Shaping a nanobody against an acylphosphatase-like protein

An arginine on a helix, its long side chain ending in a positive charge, marks this site on an acylphosphatase-like domain-containing protein from Ignisphaera aggregans. Beside the helix lie strands bearing hydrophobic side chains. Every structure and effect described here comes from a structural model, so each is a plausible prediction that no experiment has checked.

Target: MMCLKIYIKGVVKGVGYLAYIYIQAERLSIKGYARYFSDDIVEVVAIGSEDTVSRFVDRLRFHDTMAIVNNIEINKCSDIALTNVESFEIYFS

Starting nanobody: EVQLVESGGGVVQPGGSLRLSCVASRITVSNNTMAWYRQTPGNQRDWLATIFFTGFKVYADSVKGRFTVSRDNAKNTVYLQMNSLRPEDTALYYCRDFSGDYWGQGTLVTVSS

Predicted structure:
Amino acid sequence: MMCLKIYIKGVVKGVGYLAYIYIQAERLSIKGYARYFSDDIVEVVAIGSEDTVSRFVDRLRFHDTMAIVNNIEINKCSDIALTNVESFEIYFS
Amino acid sequence: EVQLVESGGGVVQPGGSLRLSCVASRITVSNNTMAWYRQTPGNQRDWLATIFFTGFKVYADSVKGRFTVSRDNAKNTVYLQMNSLRPEDTALYYCRDFSGDYWGQGTLVTVSS
């Protein structure tokens, strides 16, 4: 079981990118969430097998949206309470 | 066609060290997420370490602190430095590329007590 906290910087707000991330998470059975961290940063928590999480992270670069991804920063999750998450959620605020 | 070739396996005493190499062709290791796995007879492949395209590294708990994944972009090679080797580390070691889901043929590591 792998848990990553990911920060995606670029032109990411209002361009369908959160919806794209949601679709990829559902296809790969990723648990966690995505939210706007700021106007130009999306925060993603991804929980799953090492295989599905690794595939999911690759897909954050290769998207079919109007987003522009300038930088992706990957960190390990520090909160084991996330291991009880049963779904992938999107937060727009 | 993409090829991954592992090398550097061999026989080593407990407490010893080995460095495995995975040389890639037709992909650039620095643009791809790469991982190391190992397998014992009759068992599934166990994940050991991943180096993401960003350079971020993640390790399985069983090897954290003993194994280090790295890459050399000039040689298009991914490495696994294995220290403080134990008999339970005896296995066939595989390199994996996630972009095209490619695997190497493996290199054998034997840690004899």

Numbering runs sequentially along each chain, without an antibody scheme. The arginine is the target's Arg61, which hydrogen-bonds to the backbone of the binder's Asn31. The binder's CDR2 loop spans the helix and strands, while CDR3 meets the helix. Each variant is made from the best design so far, the incumbent, and compared with it.

What does F56S/V58H/D101G do? In CDR2, Phe56 lies against target Ile74, Asn75 and Lys76, and Val58 against target Met2. In CDR3, Asp101 forms a salt bridge with target Arg55. The variant comes out far behind in the prediction, with no reliable placement on the target. Giving up hydrophobic cover and a charge pair together may be too much, though the costs cannot be separated.

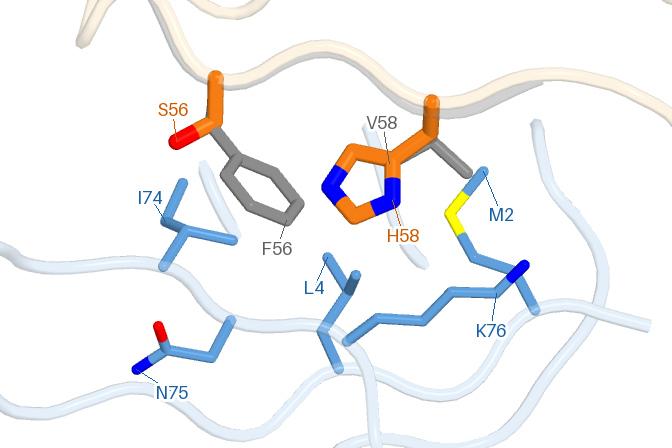
V58H and F56S, overlaid on the earlier pose near target Met2, Ile74 and Lys76, with old side chains gray, new ones orange and target residues blue. Throughout, dashed lines are the polar contacts of just the one model drawn; some don't hold up in repeat predictions, and the text doesn't count them.

How does T54V fare, where Thr54 of CDR2 rests on target Ile72 and Ile74? Predicted affinity decreases sharply, and the model finds no convincing pose. Valine has nearly threonine's shape, so the hydroxyl may matter, although the contacts do not show why.

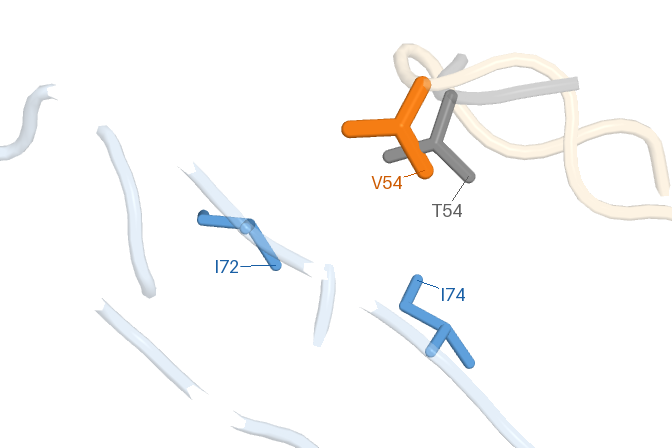
T54V beside target Ile72 and Ile74.

What about F53E, at the CDR2 ring that meets target Val57, Asp58, Arg61 and Ile72? It falls far behind in the prediction, without a dependable pose. Glutamate could in principle pair with Arg61, but it probably covers the hydrophobic residues poorly and brings negative charge near Asp58.

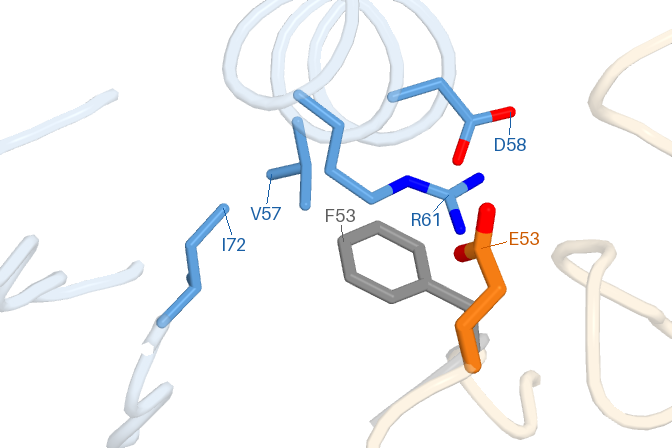
F53E, overlaid on the earlier pose, with target Val57, Asp58, Arg61 and Ile72.

Does S99G matter, given that Ser99 of CDR3 only grazes target Asp58? Predicted affinity is essentially unchanged, and the incumbent stays. Glycine grazes the same residue, suggesting that the serine side chain adds little.

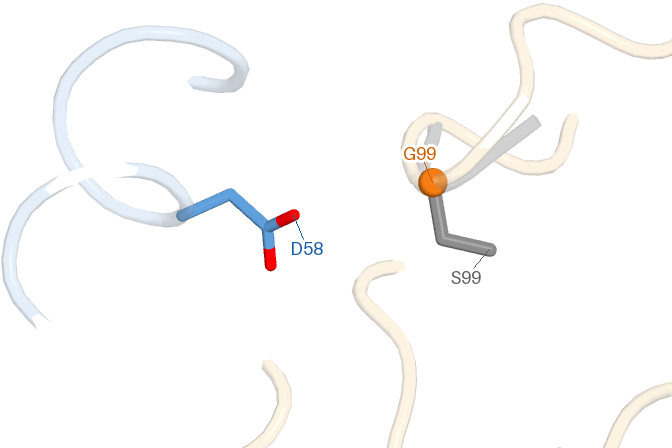
S99G near target Asp58.

And T50N, at a CDR2 threonine that just brushes target Ser54? This variant comes out ahead in the prediction and becomes the incumbent. Asn50 hydrogen-bonds to that serine, which plausibly outweighs some losses nearby: the binder's Thr33 and Phe53 part from target Asp58, and its Phe52 from target Ser54.

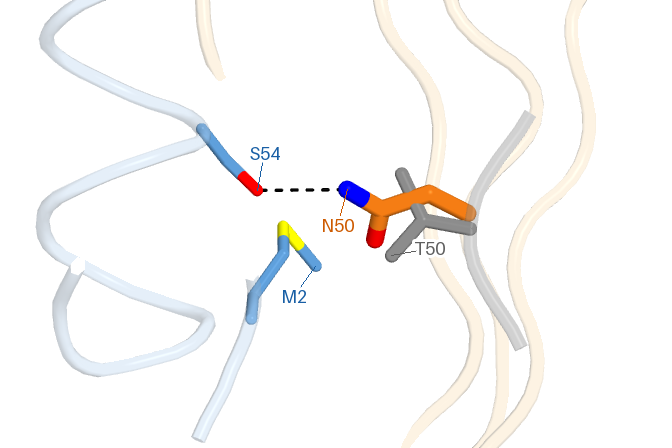
T50N with target Met2 and Ser54.

What happens with T54N, again at the threonine against target Ile72 and Ile74? Predicted affinity decreases. Asn54 hydrogen-bonds to the backbone of Ile72, and the binder's Thr33 regains its bond to target Asp58. In this setting, those bonds apparently do not repay the packing that threonine supplied.

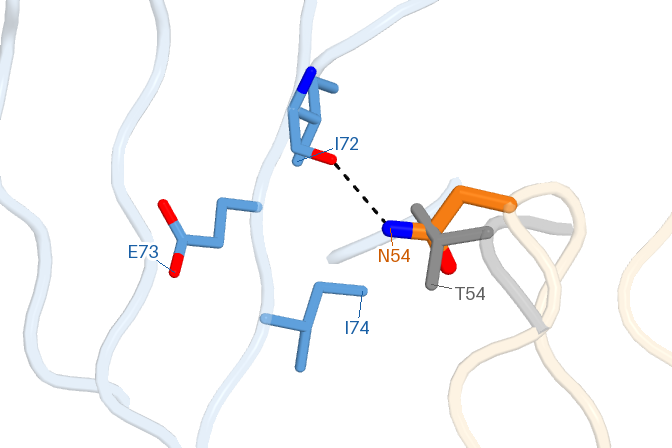
T54N alongside target Ile72, Glu73 and Ile74.

How does CDR2 take F52Y/F53Y/T54L? Phe52 sits on target Leu4, Val57 and Ile74, Phe53 on target Val57, Arg61 and Ile72, and Thr54 on the two isoleucines. The variant lands far behind in the prediction and cannot be placed with confidence. The ring hydroxyls may lack partners on this hydrophobic surface, but the leucine could also be responsible.

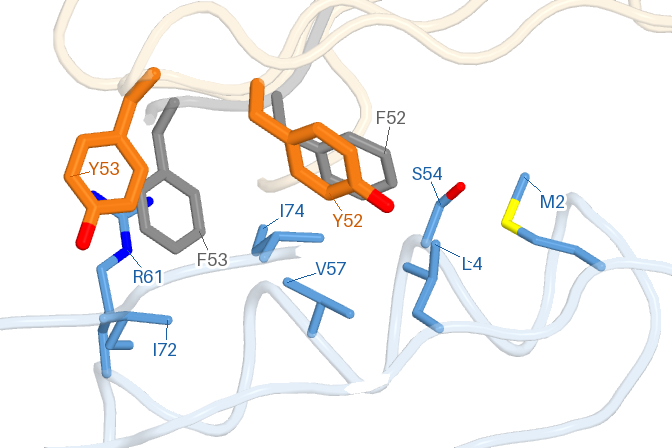
F52Y and F53Y, overlaid on the earlier pose, near target Leu4, Val57, Arg61, Ile72 and Ile74.

What follows from N50Y/F53Q/T54V? Asn50 bonds to target Ser54, while Phe53 and Thr54 cover the stretch from target Val57 and Arg61 to Ile72 and Ile74. Predicted affinity decreases steeply, and no trustworthy pose emerges. T54V was already costly alone, so this says little about the other mutations.

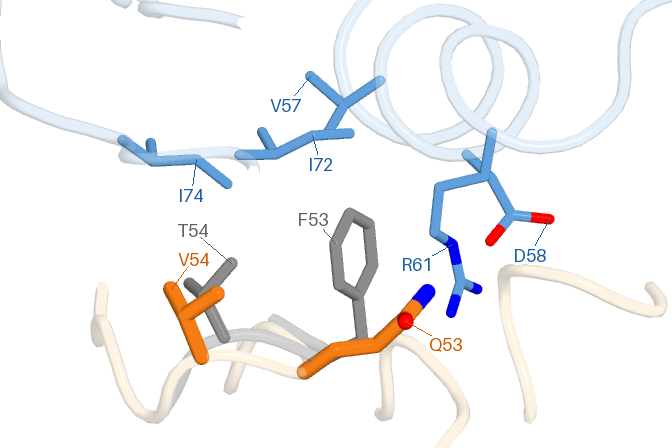
F53Q and T54V, overlaid on the earlier pose, facing target Val57, Arg61, Ile72 and Ile74.

Where does F53K/F98I/D101E lead? Phe53 lies on target Val57, Arg61 and Ile72, Phe98 of CDR3 lies on target Asp51 and Ser54, and Asp101 pairs with target Arg55. The prediction puts it far behind, with its position on the target unresolved. One suspect is lysine, which removes a ring and brings positive charge toward Arg61.

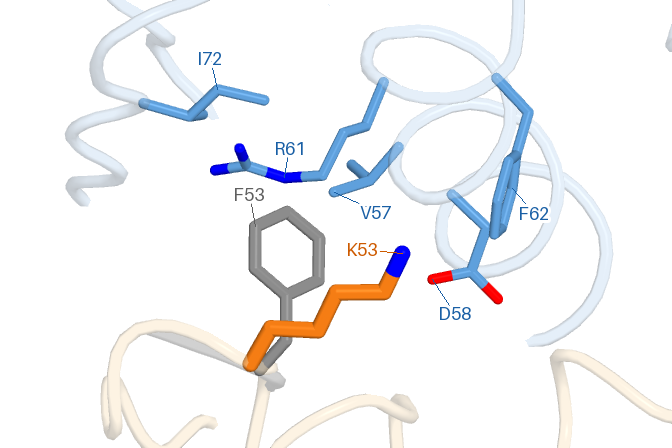
F53K among target Val57, Asp58, Arg61, Phe62 and Ile72.

What of V29I/F53W/S99T? Val29 of CDR1 has no lasting target contact, Phe53 covers target Val57, Arg61 and Ile72, and Ser99 grazes target Asp58. Predicted affinity increases, and the variant takes over as incumbent.

Trp53 keeps the old ring's partners and also reaches target Ile74. Thr99 hydrogen-bonds to target Asp58 and packs against it and target Phe62, while Ile29 still makes no steady contact. The binder's Asn31 gains a hydrogen bond to target Arg61, and Asp101 loses its salt bridge. The broader ring and the threonine are both plausible contributors, but neither is tested alone.

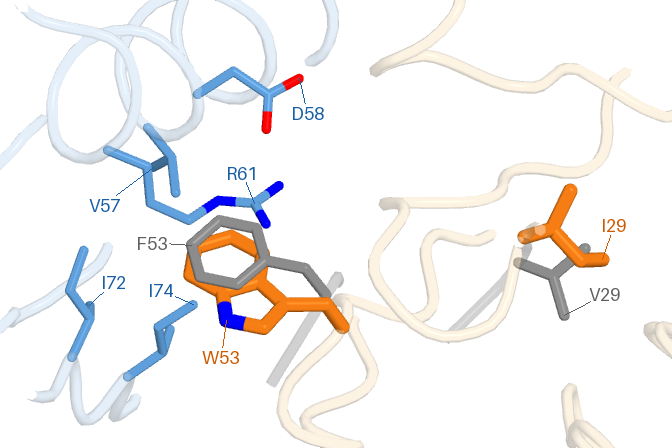
F53W and V29I, with target Val57, Asp58, Arg61, Ile72 and Ile74.

How does N50T/T54N/F98L compare? Asn50 bonds to target Ser54, Thr54 now rests on target Ile74, and Phe98 lies on target Asp51 and Ser54. The variant comes out ahead in the prediction, and all its mutations are carried forward.

The restored Thr50 both bonds to and packs against target Ser54, Asn54 bonds to the backbone of target Ile72, and Leu98 lies on target Ser54 and Arg55. The binder's Thr33 engages target Asp58 and its framework Tyr37 reaches target Asp51, although Asn31 loses its added bond and Phe56 leaves target Lys76. This variant reverses an earlier gain and includes an earlier loss, so a mutation's value seems to depend on its neighbors. Perhaps the smaller leucine lets the binder settle differently on the helix.

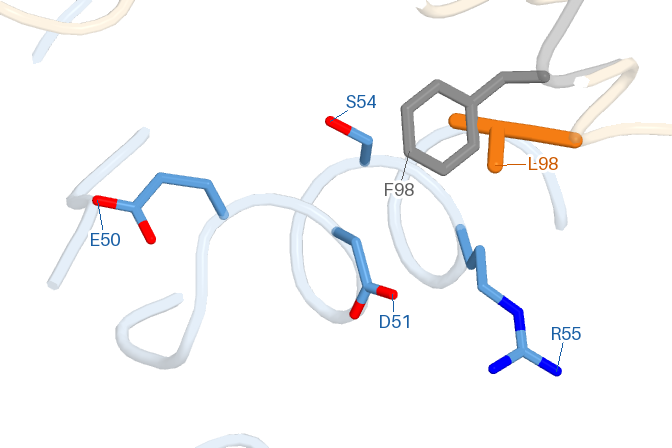
F98L against target Glu50, Asp51, Ser54 and Arg55.

What does N31M/T33I/F52L bring? In CDR1, Asn31 bonds through its backbone to target Arg61, and Thr33 bonds to target Asp58. Phe52 spans target Leu4, Ser54, Val57 and Ile74. Predicted affinity decreases greatly. Met31 keeps the backbone bond, but Ile33 trades its hydrogen bond for packing on target Ser54 and Val57, and Leu52 retains only Ile74. The binder's Tyr37 and Thr50 also lose their contacts, suggesting a weaker hold on the helix.

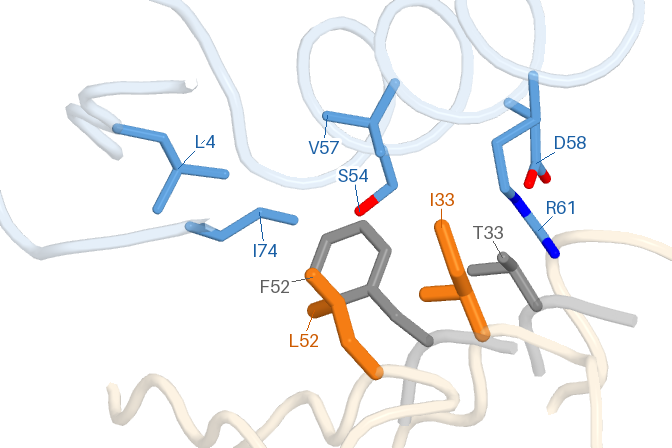
F52L and T33I with target Leu4, Ser54, Val57, Asp58 and Ile74.

What is the effect of W53Y, where tryptophan covers target Val57, Asp58, Arg61, Ile72 and Ile74? It comes out far behind in the prediction. Tyr53 keeps only Arg61, and the binder's Tyr37 and Leu98 lose target Asp51 and Ser54, respectively. Since phenylalanine served here earlier, size alone is an unlikely explanation, and the hydroxyl may suit this patch poorly.

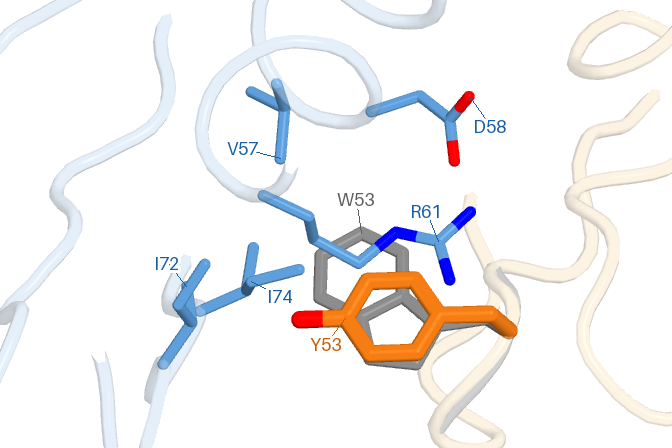
W53Y beside target Val57, Asp58, Arg61, Ile72 and Ile74.

How about N32R/T33V/V58W? Asn32 of CDR1 lightly touches target Arg61, Thr33 bonds to target Asp58, and Val58 rests on target Met2. The decrease in predicted affinity is large. Trp58 spreads over target Met2, Leu4 and Lys76, but Arg32 finds no steady partner and Val33 only skims the helix. The binder's Tyr37 and Thr50 lose their contacts too. Extra strand contact apparently cannot replace the hydrogen bonds to the helix.

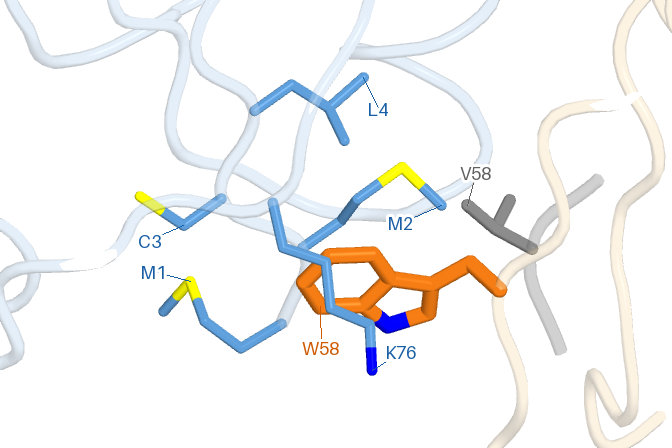
V58W near target Met2, Leu4 and Lys76.

And L98Q, at the leucine lying on target Ser54 and Arg55? The variant trails far behind in the prediction. Gln98 merely brushes target Glu50, Asp51 and Ser54, while the binder's Thr33 and Tyr37 lose their contacts, and a restored salt bridge from Asp101 does not compensate. Despite its polar surroundings, this position seems to need hydrophobic packing.

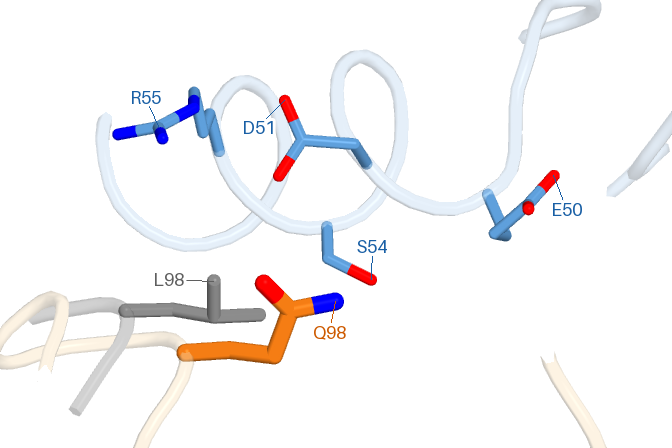
L98Q with target Glu50, Asp51, Ser54 and Arg55.

What comes of T50I/F56Y/L98I? Thr50 bonds to target Ser54, Phe56 lies on target Ile74 and Asn75, and Leu98 on target Ser54 and Arg55. Predicted affinity decreases. Tyr56 and Ile98 keep their predecessors' partners, and the tyrosine adds a bond to the backbone of target Lys76. Ile50, however, makes only glancing contacts, and the binder's Tyr37 leaves target Asp51. The missing bond to Ser54 is a plausible, though not isolated, cause.

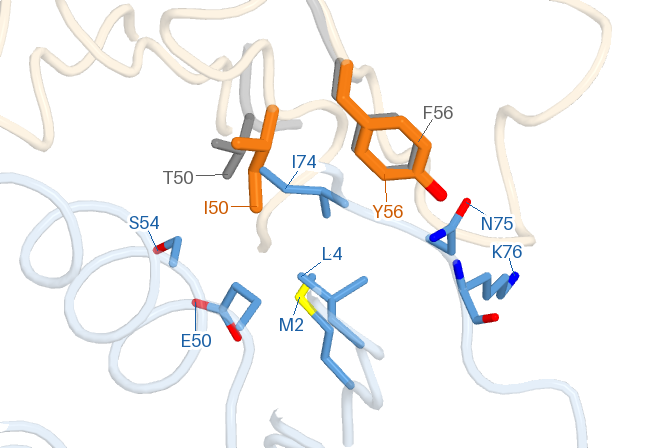
F56Y and T50I near target Ser54, Ile74, Asn75 and Lys76.

How does N54I do, at the asparagine bonded to the backbone of target Ile72? It comes out behind in the prediction. Ile54 packs on target Ile74 instead, and the binder's Thr99 gains a bond to target Arg61. Together with the valine result, this suggests that the position prefers a polar group.

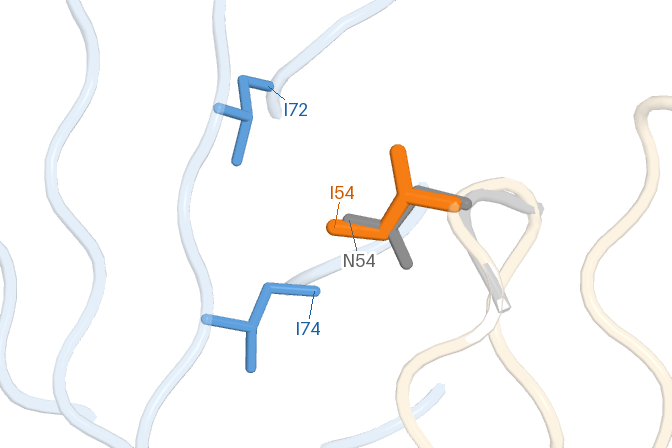
N54I next to target Ile72 and Ile74.

What happens with F52M/W53D/N54L? Phe52 and Trp53 together cover the target from Leu4 and Ile74 across to Arg61, and Asn54 bonds to the backbone of target Ile72. Predicted affinity decreases heavily, and the model settles on no credible pose. Removing both rings and the polar group probably dismantles the center of the interface.

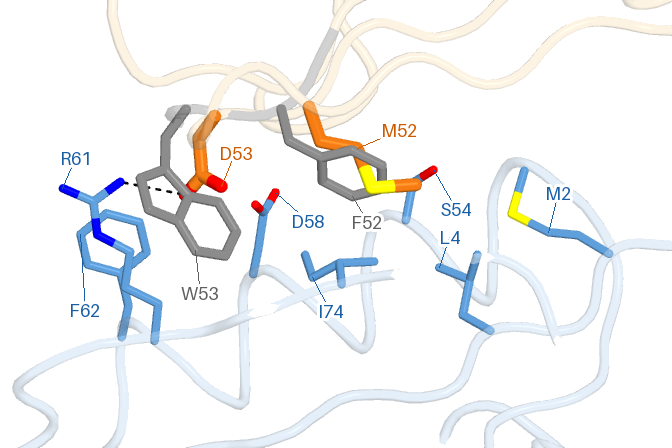
W53D and F52M with target Leu4, Ser54, Asp58, Arg61 and Ile74.

The best design overall is the one produced by N50T/T54N/F98L. It differs from the start by V29I/F53W/T54N/F98L/S99T and comes out far ahead of it in the prediction, with a confidently modelled interface.

Final nanobody: EVQLVESGGGVVQPGGSLRLSCVASRITISNNTMAWYRQTPGNQRDWLATIFWNGFKVYADSVKGRFTVSRDNAKNTVYLQMNSLRPEDTALYYCRDLTGDYWGQGTLVTVSS

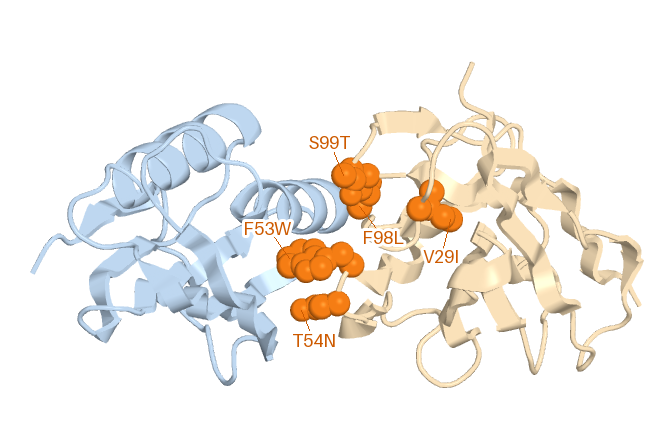
The final complex, with the target pale blue, the binder pale orange and side chains that differ from the start as orange spheres.

The predictions favor a binder that covers the target's Leu4, Val57, Ile72 and Ile74 with hydrophobic rings: phenylalanine at binder position 52 and tryptophan, or perhaps less well phenylalanine, at 53. The binder's Trp47, Phe56 and Val58 extend that cover along the strands, while its Arg96 pairs with target Asp51.

Around this core, they favor small hydrogen-bonding side chains on the binder: threonine at 33 and 99 for target Asp58, threonine or asparagine at 50 for target Ser54, and asparagine or threonine at 54, depending on the neighbors. Binder position 98 suits a hydrophobic residue such as leucine against the helix. The predictions disfavor charge or tyrosine at 53, glutamine at 98, purely hydrophobic residues at 54 and, less certainly, the loss of hydrogen bonding at 33 and 50.